# Interface edits in a minibinder against a Polaromonas NTF2 family protein

The binder covered a largely nonpolar surface on its target, a nuclear transport factor 2 (NTF2) family protein from Polaromonas sp. This surface comprised a helix rich in alanine and glycine, together with neighbouring strands and loops. All structures and outcomes were computed, and binding was never measured.

Target sequence: MTPNMTPHALWTRYAGIWSADPATRASELQACLHEDCSYSDVNGQLVGQAALSAYMGGFQGAMSGAQFHILSAAEHHGRSLSVWELRGTGNAVLQSGKSFAALSPDGRLQHITGFFDSAIEAAR

Starting binder, 84 residues: NLAEVFAEFLKELSKLSREDQEQILAMFFAHFELIMKYVIRYLREHGESMSEEEKEEFVKKASESFRKMVKGFLELVKVLLKRQ

Structure prediction before any mutation:
């Protein structure tokens, strides 16, 4: 699954892994990410689906009930960008940001870099 | 329990390189900050109207969230240790 998904659908499925049932995480990661993937944000970087899966587990523990919402997404030349919000109870916006990824040849996300809006605004 | 999982986390963390320890701690404290901001805000907005039973339940939930976070970071450290 995945080579024919819209950018919005792909990012939405990936974002959903961060709040989905842990039992589905491995299969959803394989559907959304190339096995030679990486993830980074301002705090650090992780290589591979196993490390990212464990990090998502920590996030789910910390942020039970919070969900990412993809506001928009675009792609060109094998790269994609999404705009997102992390929403908690009552749709309160807890964080927001942009994530960029290289796409693998089969259309999955591969090297993901996230930027929090707070960091972007501080740099203005 | 929380004390046991946190002690194991610190023990396993100490086996990583200094660079990996620093990254894991940065990620850990970023998530901890989110939990604490939520807890503080919730108590400011609702604390005076909460019954003792509601307060006990809230504290129990916050503790469980922290334990789950620590357990997830312990698993991440174990993944990194297998790569050494």
């Amino acid at each position: 699954m995945t080579p024919n998904m819209t950018p919005h659908a792909l990012w939405t499925r990936y974002a959903g892994i961060w709040s989905a049932d842990p039992a589905t995480r491995a299969s959803e990661l394989q559907a959304c990410l190339h096995e030679d993937c990486s993830y980074s944000d301002v705090n650090g970087q992780l290589v591979g689906q196993a490390a990212l899966s464990a990090y998502m587990g920590g996030f789910q523990g910390a942020m039970s009930g919070a969900q990412f919402h993809i506001l928009s997404a675009a792609e060109h030349h094998g790269r994609s960008l999404s705009v997102w919000e992390l929403r908690g109870t009552g749709n309160a916006v807890l964080q927001s940001g942009k994530s960029f990824a290289a796409l693998s040849p089969d259309g999955r996300l591969q090297h993901i870099t996230g930027f929090f809006d707070s960091a972007i605004e501080a740099a203005r | 329990n929380l004390a046991e999982v946190f002690a194991e986390f610190l023990k396993e963390l100490s086996k990583l390189s200094r660079e990996d320890q620093e990254q894991i701690l940065a990620m850990f404290f970023a998530h901890f900050e989110l939990i604490m901001k939520y807890v503080i805000r919730y108590l400011r907005e609702h604390g005076e109207s909460m019954s003792e039973e509601e307060k006990e339940e809230f504290v129990k939930k916050a503790s469980e969230s922290f334990r789950k976070m620590v357990k997830g970071f312990l698993e991440l450290v174990k993944v990194l240790l297998k790569r050494q």

Binder helix 2 ran from target residues N43 to L46 across Y55 and F59 to M63. Binder helix 3 followed the target helix from A50 to A62. Each variant was made from the best design so far, initially the starting binder, and its edits were kept only if predicted binding improved.

## M27W/R83M

Binder M27 lay against target N43 to L46 and Y55, while binder R83 hydrogen-bonded to the backbone of target V47. Changing the binder by M27W/R83M had no clear net effect on predicted binding. W27 retained the methionine's contacts and added hydrogen bonds to target D41 and Y55, and binder H31 also bonded to that tyrosine. M83 lost the backbone bond. Gains and losses may have cancelled, or each may have been small.

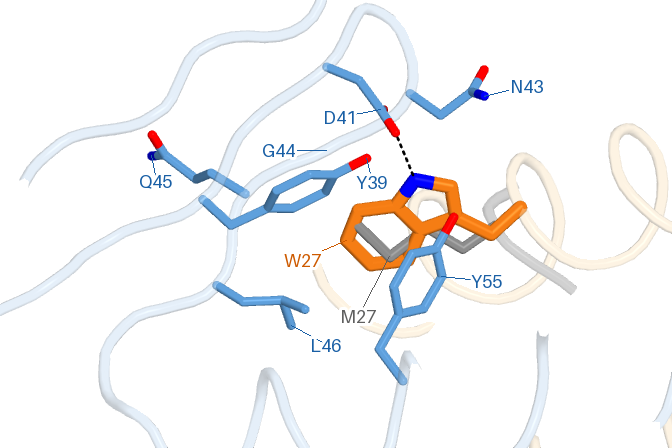
M27W beside target D41, N43, L46 and Y55, with the old side chain gray, the new one orange and target residues blue. In every panel, a dashed line is a polar contact in that particular model; only those that persist from model to model count as bonds in the text.

## K68Y/M69K

In binder helix 3, K68 touched target G61 and M69 touched target A62. The K68Y/M69K variant was predicted to engage the target far less strongly than the best design so far. Y68 met target Q60, K69 only grazed target G58, and binder L34 lost target M63. Placing a charge where methionine had covered a nonpolar spot was a plausible cost.

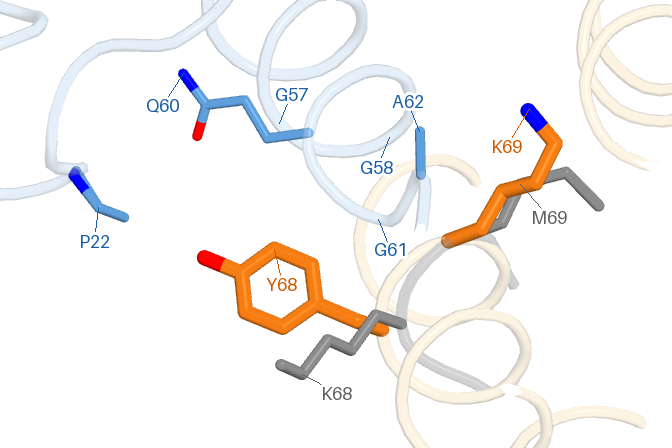
K68Y/M69K near target G58, Q60, G61 and A62.

## M69Y/V79P/R83I

Binder M69 contacted target A62, V79 rested on target A50 and A51, and R83 bonded to target V47. In this binder, M69Y/V79P/R83I sharply reduced predicted binding. The variant could not be placed reliably on the target. Proline may have distorted helix 3, and tyrosine may have been too bulky for position 69.

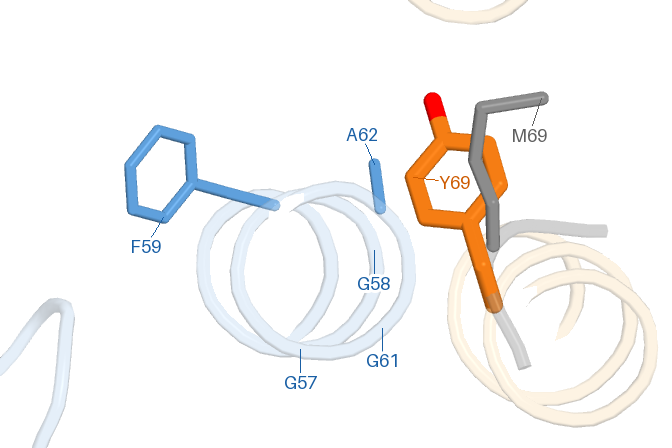
M69Y laid onto the earlier design's pose, near target G58, G61 and A62.

## Q23W/A26V/L34P

Along binder helix 2, Q23 touched target G44 and bonded to the Q45 backbone, A26 met target N43, and L34 met target M63 and Q95. Introducing Q23W/A26V/L34P greatly decreased computed affinity. W23 lay against target L46 without the backbone bond, V26 only brushed N43, and P34 made no lasting contact. Binder L76 also lost target A54 and Y55, suggesting a wider shift, perhaps from proline bending helix 2.

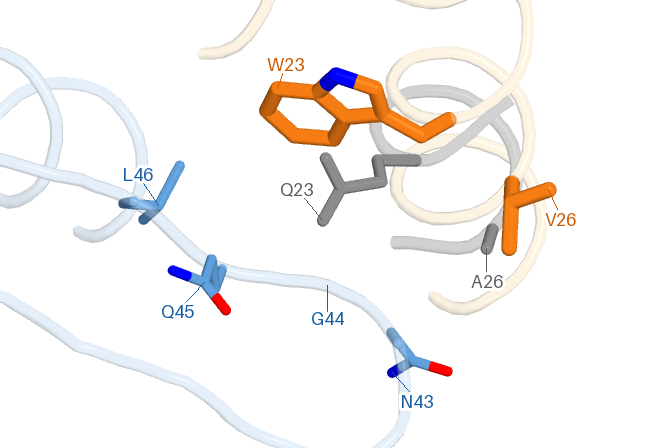
Q23W/A26V beside target N43, G44, Q45 and L46.

## M69L/G72L/R83L

Binder G72 lightly touched target A54, G57 and G58, while binder M69 and R83 contacted target A62 and V47, respectively. Following M69L/G72L/R83L, the modelled complex showed severely impaired binding. No dependable arrangement emerged. Glycine probably allowed the two helices to approach closely, leaving no room for leucine, although that edit was not tested alone.

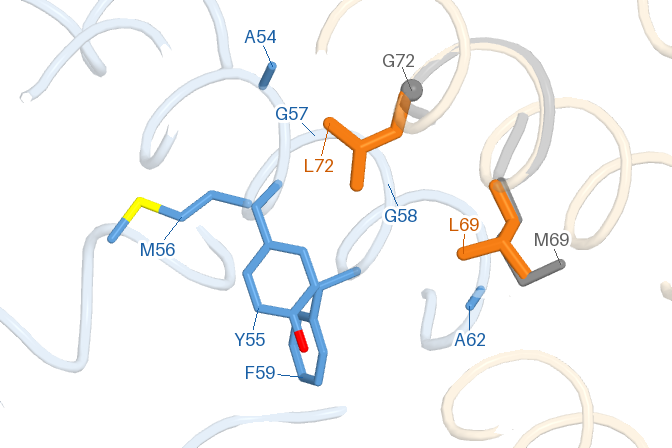
M69L/G72L laid onto the earlier design's pose, facing target A54, G57, G58 and A62.

## F6M/E48P/S65D

Binder F6 and E48 had no sustained contact with the target, and binder S65 skimmed target G61 and A62. The binder was changed by F6M/E48P/S65D, and predicted binding stayed about the same. M6 and P48 remained off the interface, and D65 stayed at its edge. Hydrogen bonds appeared from binder H31 to target Y55 and from binder K61 to target S64, without evident benefit.

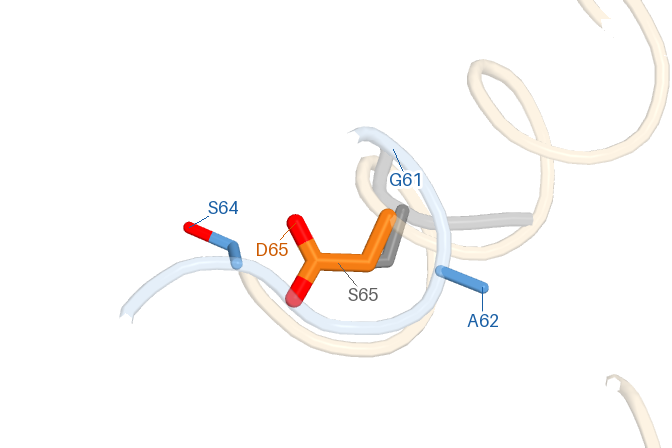
S65D near target G61, A62 and S64.

## E54D/S65D

Binder E54, in helix 3, lay outside the interface, and S65 bordered target G61 and A62. The E54D/S65D variant was predicted to engage the target about as strongly as the best design so far. D54 remained out of contact, binder K61 again bonded to target S64, and binder F73 reached target G58. A hydrogen bond at the rim may have added little because water competes for such groups.

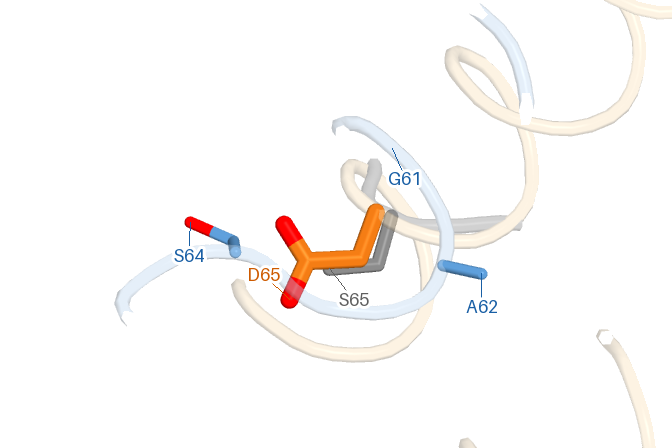
S65D from the E54D/S65D variant, with target G61, A62 and S64.

## Q23R/L76I

Binder Q23 bonded to the backbone of target Q45, and binder L76 nestled among target L46, A51, A54 and Y55. In this binder, Q23R/L76I greatly reduced expected binding. The placement was too uncertain to assign contacts. Isoleucine branches closer to the backbone than leucine and may have fitted this patch poorly, but the arginine could also have been responsible.

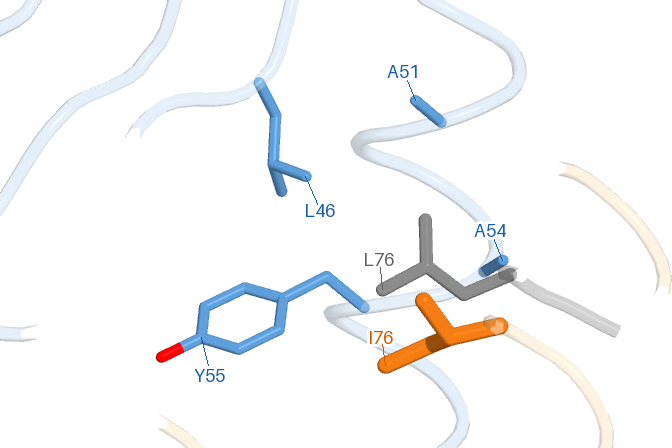
L76I among target L46, A51, A54 and Y55.

## H31F/G72L/L76A

Binder H31 lay against target Y55, F59 and A62, G72 faced the target helix, and L76 covered the patch around target A51. Introducing H31F/G72L/L76A caused a large decrease in predicted affinity. The binder adopted a different pose, in which none of the new residues held a target contact. Added bulk at 72 and lost bulk at 76 may together have unseated helix 3.

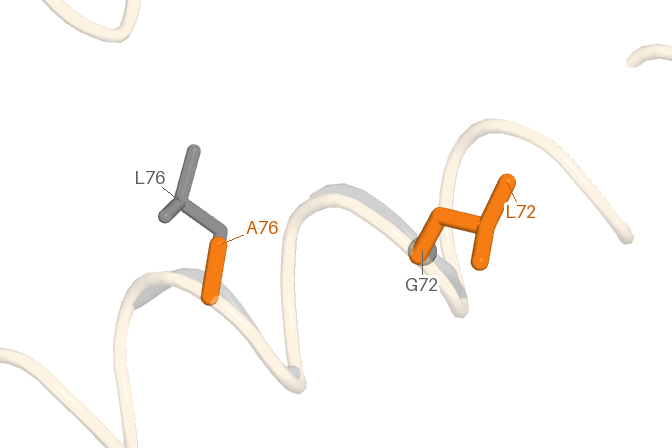
L76A/G72L with the old binder laid onto the new pose and no target residue near enough to draw.

## L34Q/F73I/R83A

Binder L34 touched target M63 and Q95, F73 touched target Y55, and R83 bonded to target V47. Following L34Q/F73I/R83A, the complex showed essentially unchanged predicted binding. Q34 still met M63, I73 only grazed target G58, and A83 lost contact, while binder M69 gained target G61. The original side chains at the edited positions therefore appeared replaceable.

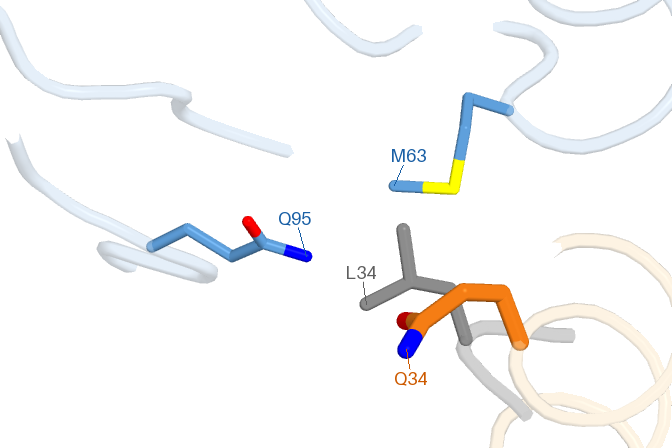
L34Q beside target M63 and Q95.

## Q23D/M69I/L76F

Binder Q23 met target G44 and Q45, M69 met target A62, and L76 sat between target L46 and the target helix. Changing the binder by Q23D/M69I/L76F led to a large predicted impairment. No trustworthy complex was obtained. Phenylalanine may have overfilled the site at 76, though its effect could not be separated from the others.

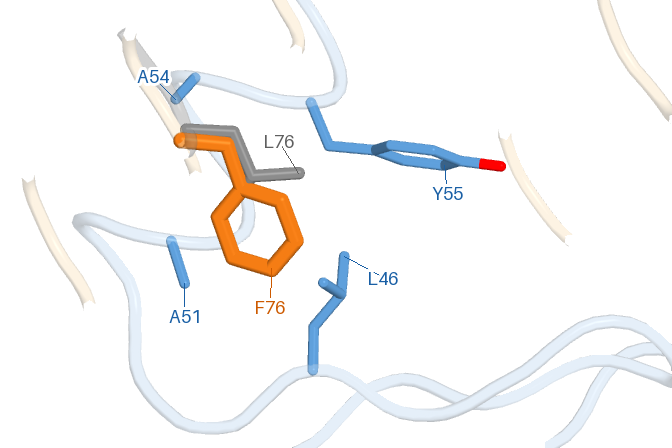
L76F with target L46, A51, A54 and Y55.

## L34M/K68F/L76E

Binder L34 contacted target M63 and Q95, K68 contacted target G61, and L76 covered target L46, A51, A54 and Y55. The L34M/K68F/L76E variant was expected to engage the target much less strongly than the best design so far. Its position on the target was unresolved. Burying glutamate against nonpolar side chains was the likeliest penalty.

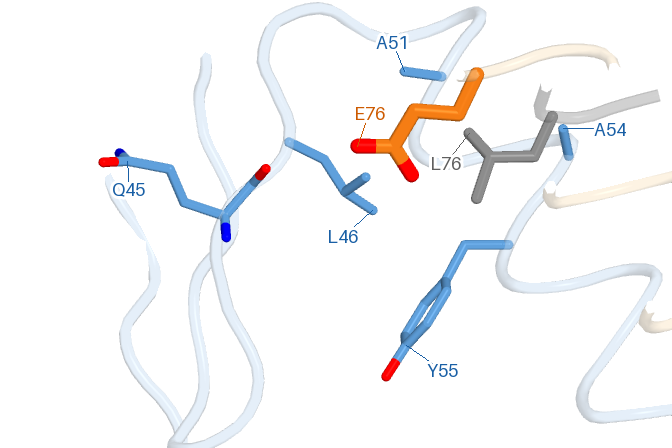
L76E near target L46, A51, A54 and Y55.

## G72L/E75F

Binder G72 and E75 both made glancing contact with target A54, and G72 also with target G57 and G58. In this binder, G72L/E75F strongly reduced modelled binding. No reliable binding mode was found. Every variant containing G72L had fared similarly despite different accompanying edits, which supported a lack of space at this position.

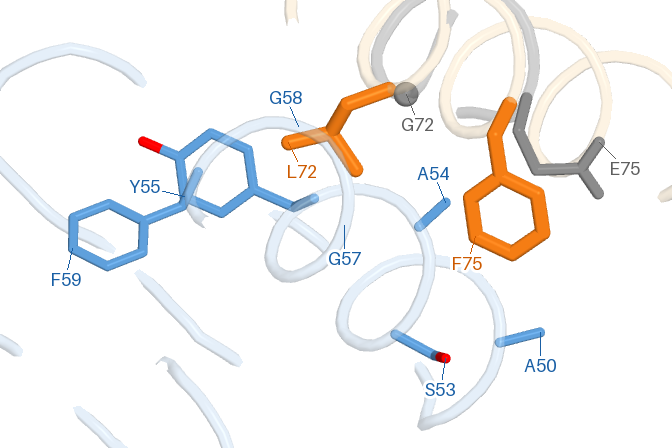
G72L/E75F laid onto the earlier design's pose, opposite target A54, G57 and G58.

## A26K/R83E

Binder A26 touched target N43, and R83 donated a hydrogen bond to the backbone of target V47. Introducing A26K/R83E left predicted affinity about the same. K26 maintained the N43 contact, whereas E83 merely brushed V47. Tolerance of a charge reversal again suggested that the arginine's bond contributed little.

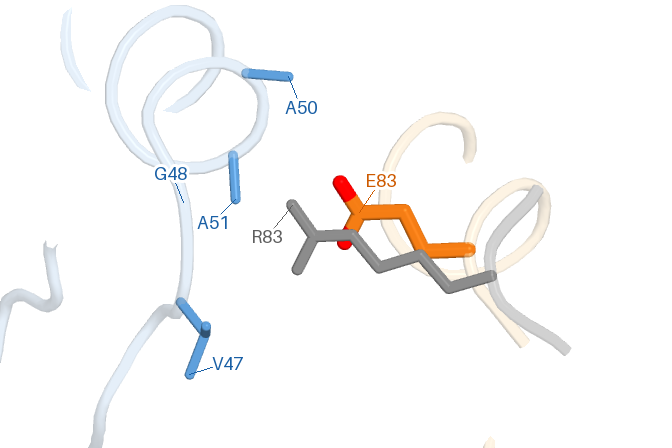
R83E near target V47, G48, A50 and A51.

## L34M/Y38L

Binder L34 touched target M63 and Q95, while Y38, a turn further along helix 2, had no consistent target contact. Following L34M/Y38L, the complex showed improved predicted binding, and this variant replaced the starting binder as the best design so far. M34 retained M63, L38 reached target M63 and L94, and binder F73 gained target G58. The pair probably helped by extending the nonpolar interface, although neither edit was tested alone.

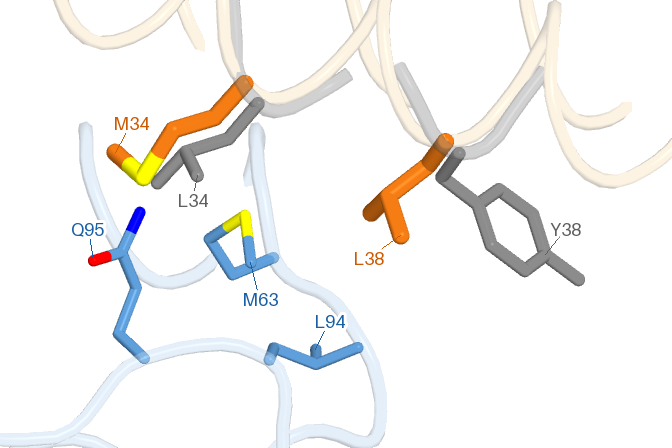
L34M/Y38L with target M63, L94 and Q95.

## I35K/F73L/E75Y

In the L34M/Y38L design, binder I35 met target A62, F73 met target Y55 and G58, and E75 skimmed target A54. The binder was changed by I35K/F73L/E75Y, and a severe impairment was predicted. New contacts could not be established with confidence. Since a variant with a smaller residue at 73 had been tolerated, lysine's charge beside target A62 was a reasonable suspect.

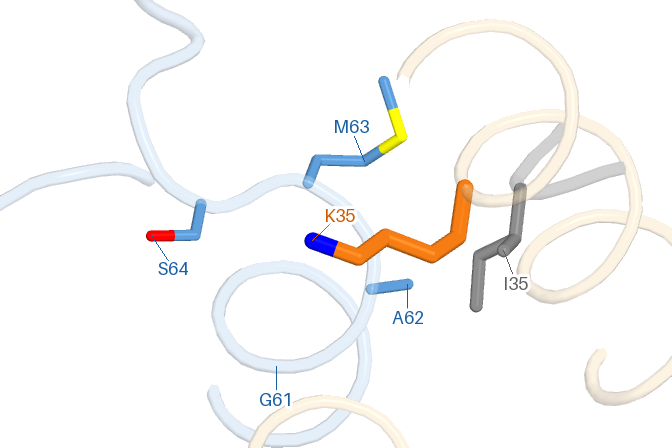
I35K near target G61, A62, M63 and S64.

## S65N/M69L

Binder S65 lay at the margin of target G61 and A62, and M69 rested on A62. The S65N/M69L variant was predicted to engage the target less strongly than the best design so far. N65 made only light contacts and L69 still met A62, but binder F73 lost target G58. Branched leucine may have fitted between the helices less well than flexible methionine, though the contacts explained little.

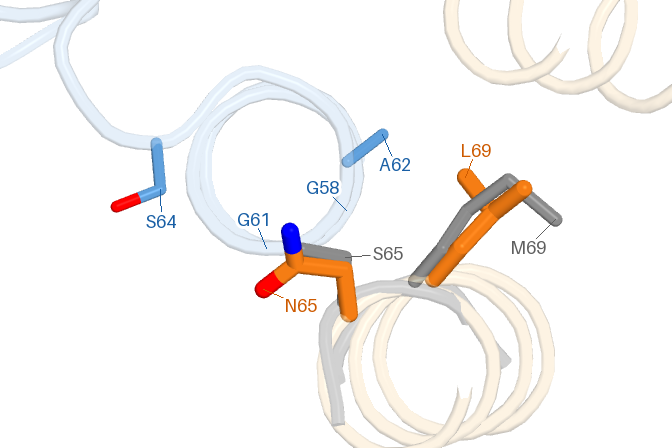
S65N/M69L beside target G58, G61, A62 and S64.

## Q23N/H31F/I35M

Binder Q23 bonded to the backbone of target Q45, H31 contacted target Y55, F59 and A62, and I35 also touched A62. In this binder, Q23N/H31F/I35M boosted predicted binding, and the edits were kept alongside L34M/Y38L. F31 preserved the histidine's contacts and added target G58, M35 stayed on A62, and N23 no longer held the target. Elsewhere, binder A30 met target N43, binder S65 bonded to the backbone of target G61, and binder L76 lost target Y55.

Phenylalanine plausibly suited the aromatic surface better than the more polar histidine, but the gain belonged to the edits as a group. The earlier loss with H31F/G72L/L76A thus probably arose from the helix 3 edits.

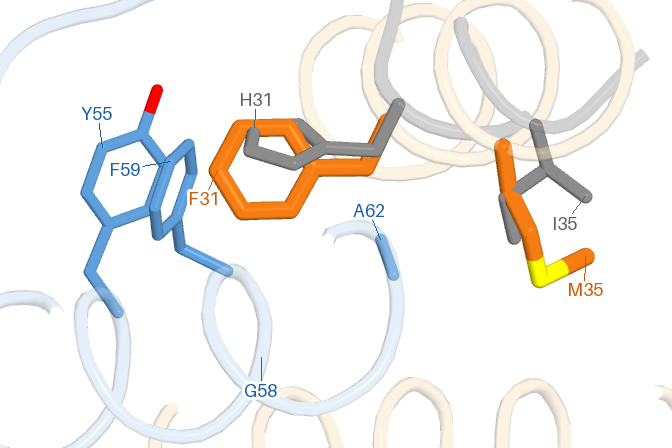
H31F/I35M against target Y55, G58, F59 and A62.

## Q23N/H31F/L34M/I35M/Y38L in the whole complex

The best design overall carried Q23N/H31F/L34M/I35M/Y38L. It was predicted to bind far better than the starting binder, and its interface was modelled with confidence.

Final binder: NLAEVFAEFLKELSKLSREDQENILAMFFAFFEMMMKLVIRYLREHGESMSEEEKEEFVKKASESFRKMVKGFLELVKVLLKRQ

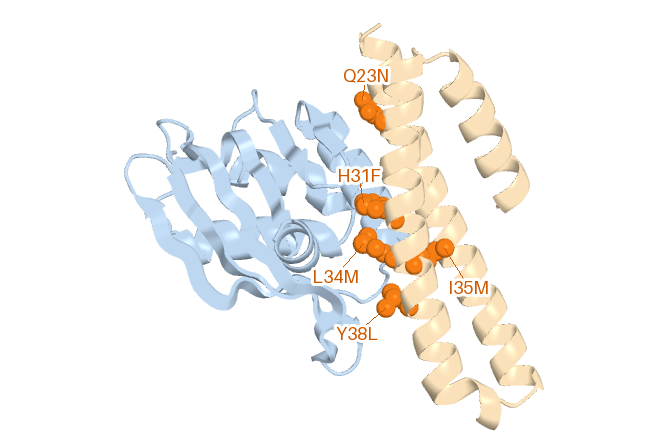
The whole final complex, with the target pale blue, the binder pale orange and the Q23N/H31F/L34M/I35M/Y38L side chains as orange spheres.

The predictions favored broad nonpolar coverage from binder helix 2. This meant methionine at 27 against target L46 and Y55, phenylalanine at 31 against target Y55 and F59, and aliphatic side chains at 34, 35 and 38 around target A62, M63 and L94. Individual hydrogen bonds appeared less important: those from binder Q23 and R83 could be given up, and variants adding one to target S64 gained nothing clear.

On binder helix 3, the predictions favored keeping methionine at 69 over target G61 and A62, glycine at 72 opposite target G57 and G58, and leucine at 76 among target L46, A51 and A54. Every variant that altered one of these positions fared worse, though always with other edits present. Binder F73 and V79 completed this nonpolar face. By inference, the changes to avoid were bulk at 72, a different shape at 69 or 76, charge at 35, 69 or 76, and proline within the helical stretches that touched the target.